# Tuning a minibinder against a Trebonia nucleotidyltransferase

The starting design is an 83-residue, four-helix minibinder set against a nucleotidyltransferase family protein from Trebonia sp., possibly just one domain of it. Every structure and binding effect described here is computed rather than measured.

Target: MTDDVLTMEELRRRRAEILDLARKRGAHRIAVFGSVARGKARPDTDLDLLVDFELGAFLLDHVALVQDLEELRGLAVDVVTRNALKPRDEHICAEAIDL

Starting design: MNLEEAFEQFLESLSPKEREEFLKKLGKINKKWRDFIKYGAPDPKKKLKELVKEVMDLAEEFRGFSKSPQAFENFMKMLEKMQ

The two are predicted to dock like this:
Amino acid sequence: MTDDVLTMEELRRRRAEILDLARKRGAHRIAVFGSVARGKARPDTDLDLLVDFELGAFLLDHVALVQDLEELRGLAVDVVTRNALKPRDEHICAEAIDL
Amino acid sequence: MNLEEAFEQFLESLSPKEREEFLKKLGKINKKWRDFIKYGAPDPKKKLKELVKEVMDLAEEFRGFSKSPQAFENFMKMLEKMQ
Repeated sequence: MTDDVLTMEELRRRRAEILDLARKRGAHRIAVFGSVARGKARPDTDLDLLVDFELGAFLLDHVALVQDLEELRGLAVDVVTRNALKPRDEHICAEAIDL
Repeated sequence: MNLEEAFEQFLESLSPKEREEFLKKLGKINKKWRDFIKYGAPDPKKKLKELVKEVMDLAEEFRGFSKSPQAFENFMKMLEKMQ
């Protein structure tokens, strides 16, 4: 298990893998926000992702996506849908970086 | 073992009749999830945990019908990770 700080560069290197995991769970339009997107991640930083779920997706697909991504890097992952954001969360949209 | 495998094993541990009833009730919870992803919630992380808790409570209602205590426990353990 690595203590290296997660970066956008690492995420882009794993883009195909992340997108494939997401596709299997009916998720698309994957973007990174939070500390990783701001370049301020620490070893204990969660990976924060914005996604959209396709119409056929199911509750357990959402749960499985979180679990699949956590296993990929050994970090806590928070998956948030774009529709869950409120106007007060506009800073999240502004900082978000598409994978 | 991943969540999908645990879920399938739990479903297979139920009779066809009980499986149908479980899936019908799970469908009602999934409708709440579809509303959540469509309209959002004040605290999205908390909302997901609440919906997972509803699935756990539903599975508990069906514990006695499972022909495999291990399948039930495996499914519950996978869900508990979200709590």

The binder's first and fourth helices lie against the target helix bearing L60, V63 and Q67. Its second helix places W33 among target F53, A57, F58, L59 and H62, while its third reaches target L59, H62 and D78.

Each round makes one or two swaps in the incumbent, the best design so far. Swaps carry forward only when the variant takes its place.

## Round 1: E4S and P42G

Binder E4, in helix 1, forms a salt bridge with target R25, while binder P42 sits in a loop with no lasting target contact. Does predicted binding rise after E4S and P42G?

No, it falls sharply, and the variant cannot be placed reliably on the target. Serine gives up the charge pairing and glycine may loosen the loop, so either could be responsible.

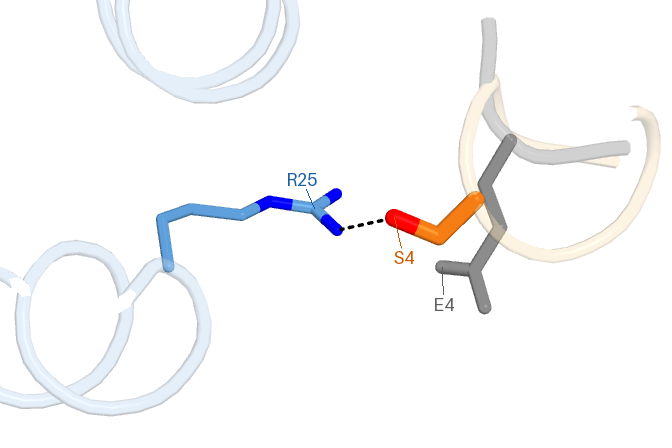
E4S beside target R25, with the old side chain in gray, the new one in orange and target residues in blue. Dashes in these pictures mark polar contacts in a single prediction; a bond that most other predictions lack is treated as absent in the text.

## Round 2: G40N and K45E

The binder's loop residue G40 grazes target A84 and K86, and its K45, in helix 3, rests against target D78. Should the G40N, K45E variant be considered a predicted downgrade from the incumbent?

Yes, a large one, with no dependable binding position. K45E would put one acid beside another, a plausible source of repulsion, though the loop may also need glycine's flexibility.

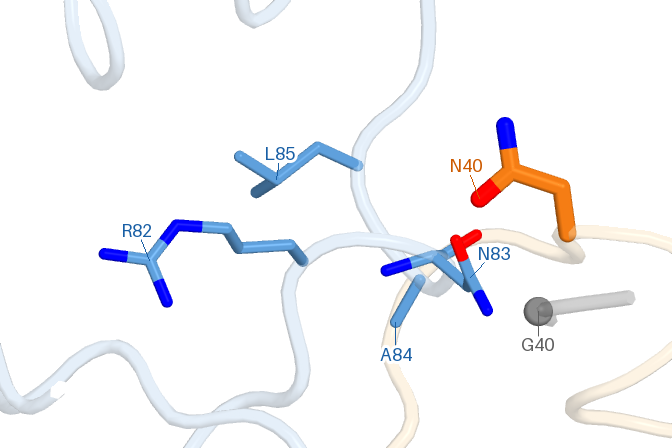
G40N overlaid on the earlier design's pose, near target R82, N83, A84 and L85.

## Round 3: L48V and L51E

In binder helix 3, L48 leans on target H62 and L51 on target L59. Is the L48V, L51E variant expected to bind better or worse than the incumbent?

Much worse, and its placement is uncertain. Valine has less reach than leucine, and glutamate brings a charge to a hydrophobic contact. Both could hurt, but their effects cannot be separated here.

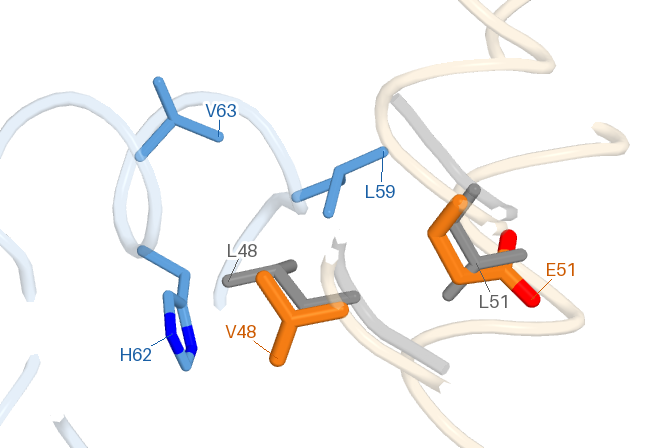
L48V and L51E with target L59, H62 and V63.

## Round 4: L3F

Binder L3, in helix 1, nestles against target L60, V63 and A64. Going by predicted binding, is L3F one to keep or toss?

Toss, since binding worsens greatly and no convincing complex emerges. Phenylalanine is still hydrophobic, so the likely trouble is shape: its broad, rigid ring may not fit where leucine does.

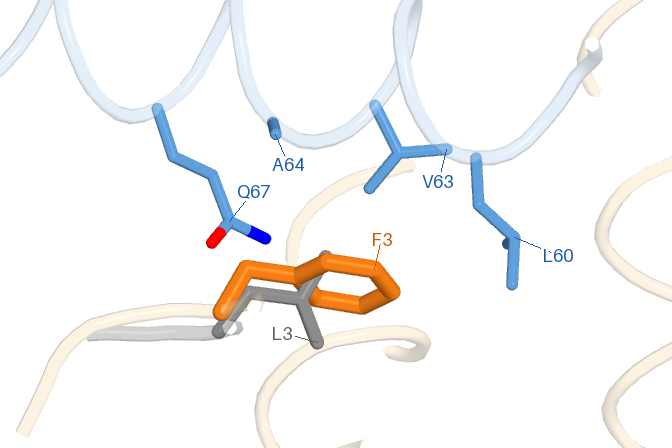
L3F with target L60, V63, A64 and Q67.

## Round 5: L3A and F7W

Binder L3 shares target L60 with binder F7, a turn further along helix 1. Is the L3A, F7W variant predicted to bind less or more avidly than the incumbent?

Far less avidly, without a trustworthy pose. Alanine probably leaves a gap, and tryptophan may crowd its neighbors. Alongside round 4, this suggests that position 3 is particular about size, although F7W could explain this loss too.

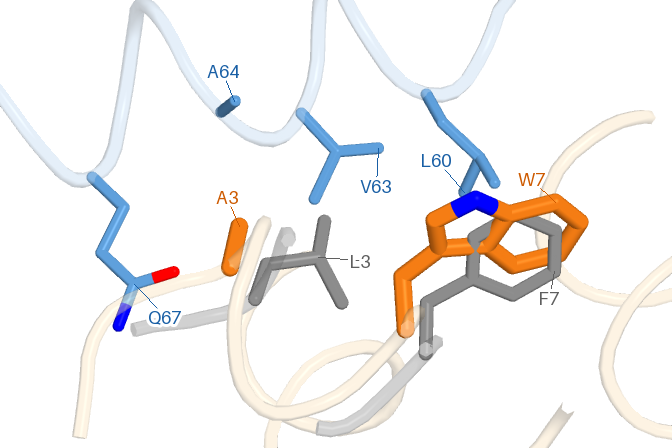
L3A and F7W with target L60, V63, A64 and Q67.

## Round 6: F36L

Binder F36, in helix 2, only brushes target H62 and A84. Does F36L reduce the binder's predicted affinity?

No, it raises it, and this variant becomes the incumbent. L36 lightly touches target T81 and A84, and binder K81 now meets target Q67. The smaller side chain may let the helix settle more comfortably, but these modest contacts do not establish why.

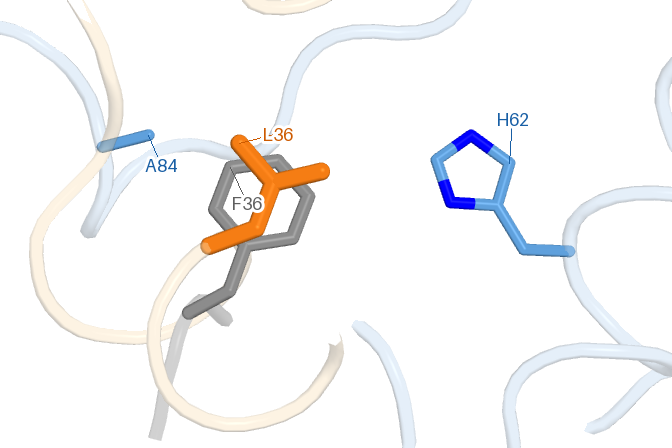
F36L near target H62 and A84.

## Round 7: A41Q

The binder's loop residue A41 makes no regular contact with the target. Does computed binding rise after A41Q?

No, it stays roughly flat, so the incumbent keeps A41. Glutamine finds no steady partner either. The contact between binder K81 and target Q67 disappears, suggesting that it matters little.

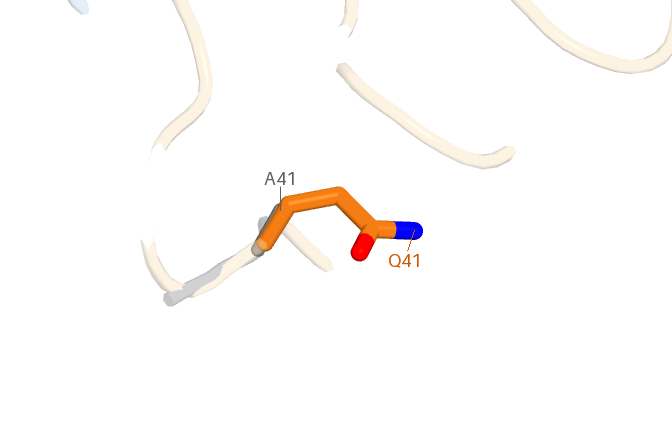
A41Q, with no target residue close enough to be drawn.

## Round 8: K31E and K53R

Neither binder K31, in helix 2, nor binder K53, in helix 3, holds a contact with the target. Do the predictions make K31E with K53R a downgrade?

No, an upgrade, and both swaps join the incumbent. Neither new residue engages the target consistently, so contacts do not explain the gain. A change in overall charge or helix stability is possible.

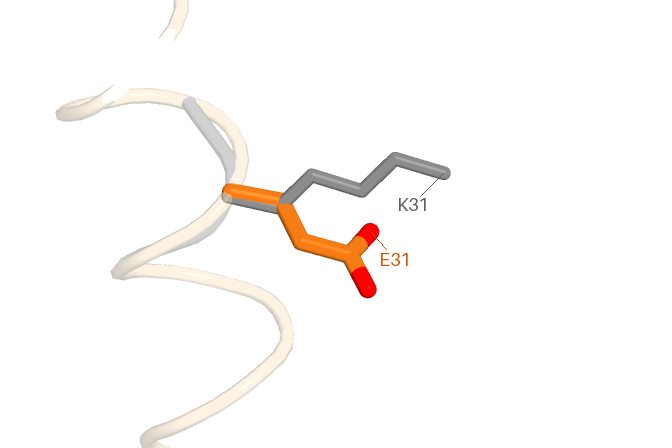
K31E, with no target residue near enough to show.

## Round 9: I37Y and K38N

In binder helix 2, I37 lies against target F53 and T81, and its backbone hydrogen-bonds to T81. Binder K38 skims target N83 and A84. Should we expect better or worse binding from I37Y with K38N?

Far worse. Y37 keeps the old contacts, reaches target N83 and hydrogen-bonds to the backbone of target F53, while N38 only grazes N83. Meanwhile, binder F7 loses a contact it had picked up with target F58. The bulky tyrosine may shift the whole binder, so added local contacts need not mean a better fit.

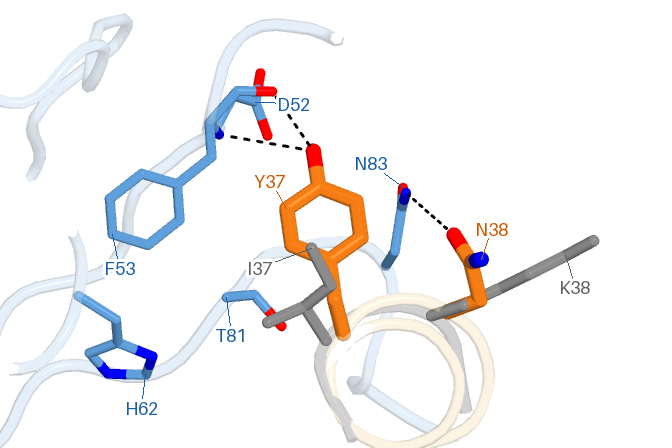
I37Y and K38N with target D52, F53, H62, T81 and N83.

## Round 10: F7Y and K38N

Binder F7 rests on target F58 and L60, and binder K38 is still at the fringe of target N83 and A84. On modelled binding, do we keep or toss F7Y with K38N?

Keep, because binding improves, making this the incumbent. Y7 preserves both ring contacts, and N38 hydrogen-bonds to target N83, a natural pairing of two amides. That bond may help, though neither swap is tested alone. K38N's presence here also makes I37Y the likelier cause of round 9's loss.

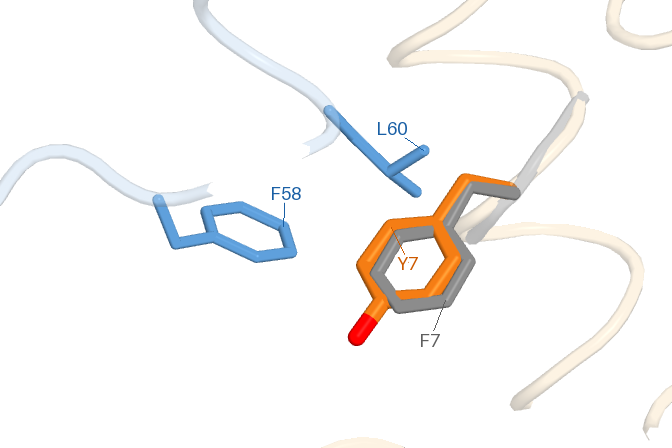
F7Y against target F58 and L60.

## Round 11: N30V

Binder N30, in helix 2, touches target F58 and hydrogen-bonds to the backbone of target L59. Does the N30V variant bind less or more avidly in the prediction?

Much less avidly, with no well-defined position on the target. Valine's side chain cannot hydrogen-bond, so it probably leaves the target's backbone without a partner that helps align the helix.

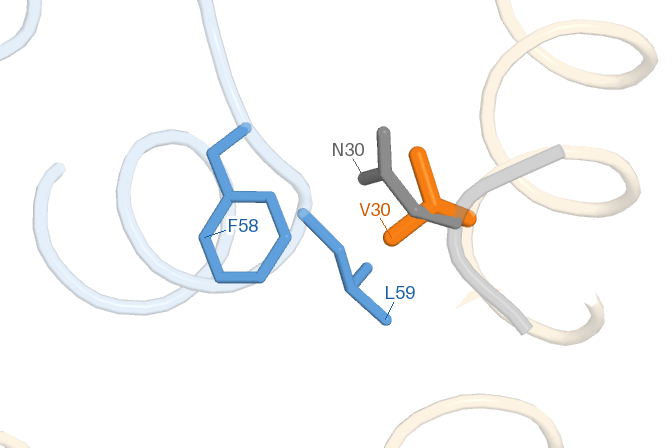
N30V beside target F58 and L59.

## Round 12: I37V and N38K

Binder I37 contacts target F53 and T81, while binder N38 bonds to target N83. Do I37V and N38K reduce predicted affinity?

Yes, they reduce it. V37 retains its contact and backbone bond with T81 but no longer reaches F53, and the restored lysine gives up the bond to N83. Target Q67 also trades binder M82 for binder K81. Either of the losses in helix 2 could account for the decline.

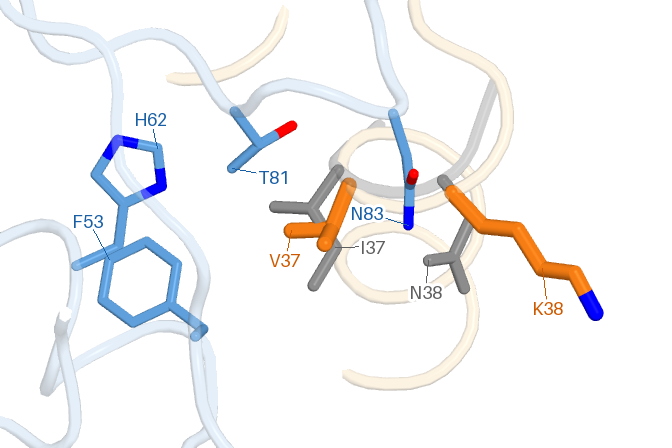
I37V and N38K with target F53, H62, T81 and N83.

## Round 13: N30A and M78S

Binder N30 touches target F58 and bonds to the backbone of target L59. Binder M78, in helix 4, uses its own backbone to bond to target Q67. Does modelled binding rise after N30A and M78S?

No, it drops steeply, leaving the pose unresolved. Like valine, alanine cannot replace asparagine's hydrogen bond. Serine could in principle keep the backbone bond at position 78, but losing methionine's bulk may weaken the binder's own packing.

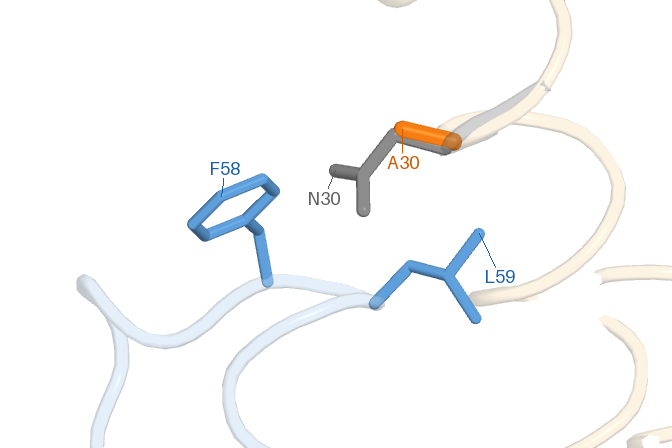
N30A superimposed on the earlier design's pose, beside target F58 and L59.

## Round 14: I37L and L48Q

Binder I37 sits against target F53 and T81, and binder L48 against target H62. Should I37L with L48Q count as a computed downgrade?

Yes, a severe one, and no credible docking arrangement remains. Leucine branches differently from isoleucine, while glutamine makes a hydrophobic contact polar. Both positions have appeared in earlier losses, always with a second swap, so the blame stays unassigned.

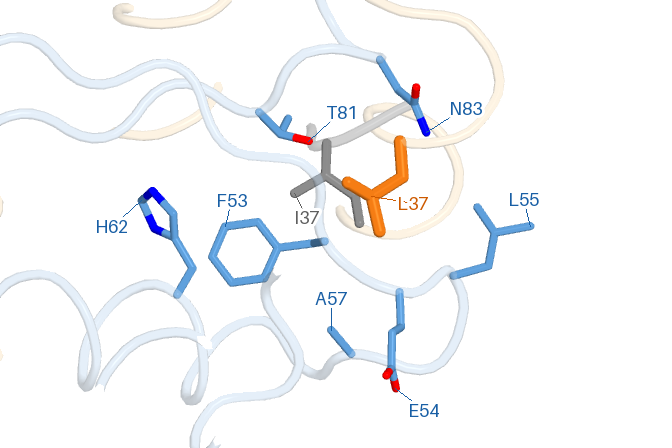
I37L among target residues including F53, H62, T81 and N83.

## Round 15: W33M

Binder W33, in helix 2, nests among target F53, A57, F58, L59 and H62, and hydrogen-bonds to H62. Would the W33M variant be predicted to bind better or worse than the incumbent?

Far worse, and it cannot be positioned with confidence. Methionine offers neither tryptophan's broad ring nor its hydrogen-bond donor, so the binder probably loses a central anchor.

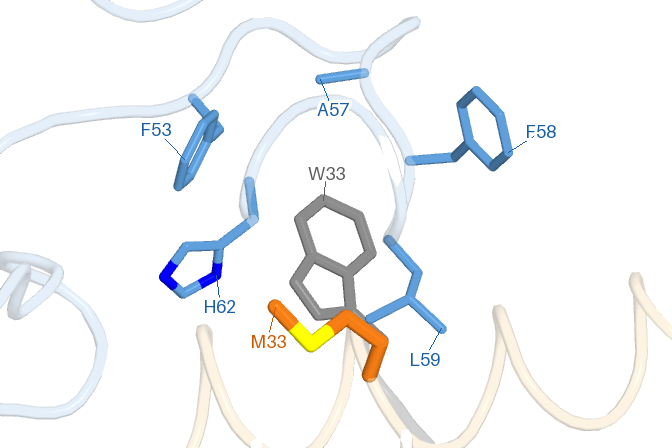
W33M laid over the earlier design's pose, among target F53, A57, F58, L59 and H62.

## Round 16: E4Y and Y7M

Binder E4 pairs with target R25, and binder Y7 covers target F58 and L60. For predicted binding, are E4Y and Y7M worth keeping, or do we toss them?

Toss them, as binding worsens. Y4 meets target F58 and hydrogen-bonds to target D61, but the salt bridge is gone. M7 keeps the same partners as tyrosine. The new contacts apparently fail to repay the lost charge pair, the lost ring at position 7, or both.

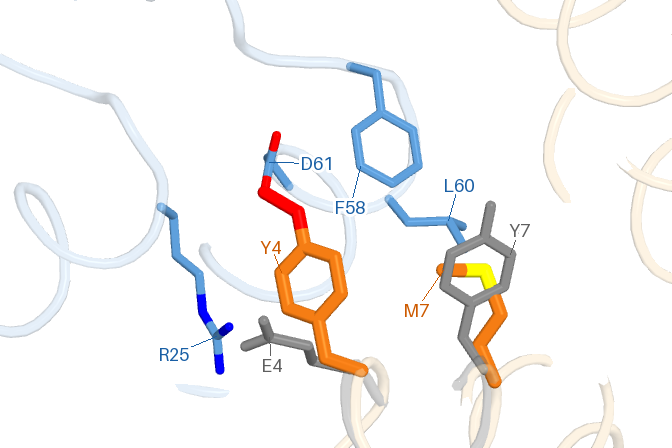
E4Y and Y7M with target R25, F58, L60 and D61.

## Round 17: E4F and F75E

Binder E4 makes its salt bridge to target R25, while binder F75, in helix 4, presses on target L60. Is the E4F, F75E variant expected to bind less or more avidly?

Less avidly. F4 spreads across target R25, F58, L60, D61 and A64, but E75 has no stable target contact. Binder V52 gains target V63, and binder M82 loses target Q67. Giving up the salt bridge and a hydrophobic partner for L60 seems to outweigh the additions.

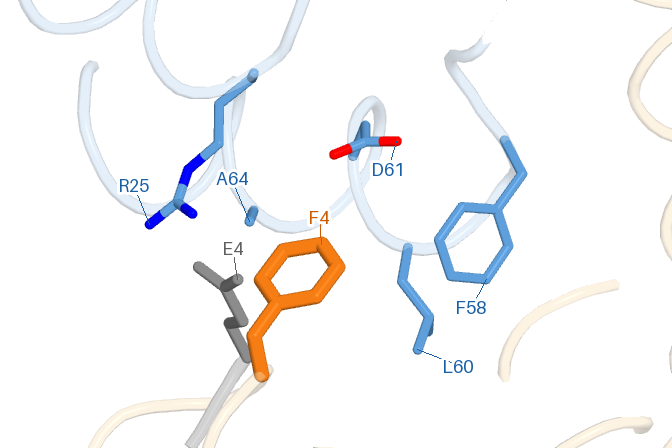
E4F with target R25, F58, L60, D61 and A64.

## Round 18: E4D and G40D

Binder E4 is paired with target R25, and the binder's loop residue G40 just reaches target A84. Do E4D and G40D lower the computed affinity?

Yes, they lower it. D4 keeps the salt bridge but sits close to target D61, another negative charge. D40 touches target K86, and binder K81 gains a salt bridge to target E71. Repulsion at the shorter acid or the loss of the loop's glycine may cancel these benefits.

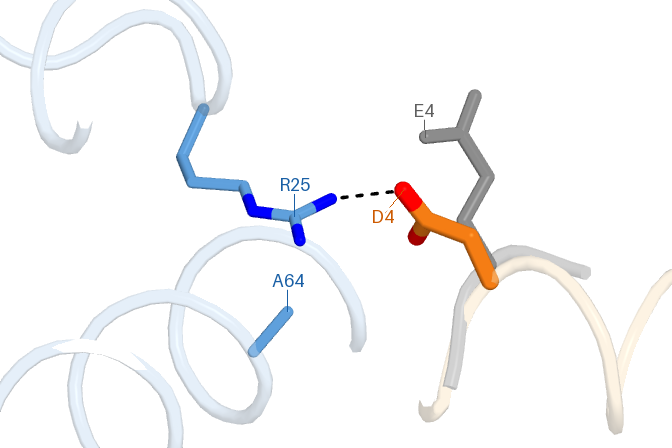
E4D near target R25 and A64.

## What the predictions favor for this target

The best design is the one from round 10, carrying F7Y, K31E, F36L, K38N and K53R. It is predicted to bind far better than the starting design, with a confidently modelled interface.

Final design: MNLEEAYEQFLESLSPKEREEFLKKLGKINEKWRDLINYGAPDPKKKLKELVREVMDLAEEFRGFSKSPQAFENFMKMLEKMQ

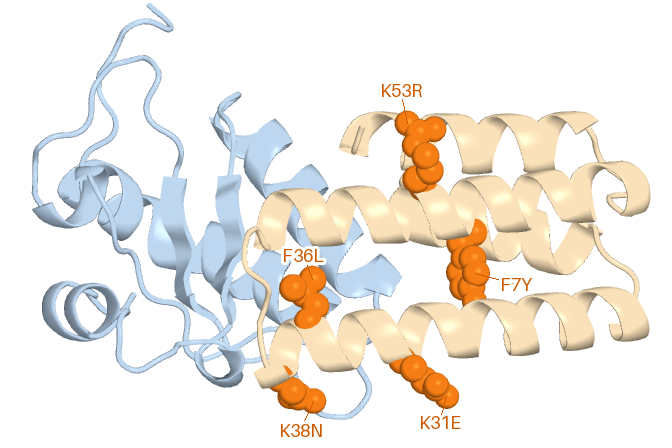
The final complex, with the target in pale blue, the binder in pale orange and side chains that differ from the start as orange spheres.

The predictions favor keeping binder W33 in the hollow around target F53 and H62, N30 bonded to the backbone of target L59, and L3 against target L60, V63 and A64. Single swaps at these positions each cause a large predicted loss.

The evidence around them comes from paired swaps and is less certain. It favors an aromatic ring at binder position 7, isoleucine at 37, leucines at 48 and 51, and phenylalanine at 75. The preferred polar partners are binder E4 for target R25, N38 for target N83, and K45 for target D78 and D46, the latter a salt bridge in the final model. Binder M78 and M82, never changed alone, hold the region around target Q67.

Gains come at the margins, as with leucine in place of phenylalanine at binder position 36. The predictions argue against resizing the anchors, adding charge to hydrophobic contacts, placing acids near target D61 or D78, and assuming that more contacts mean a better fit.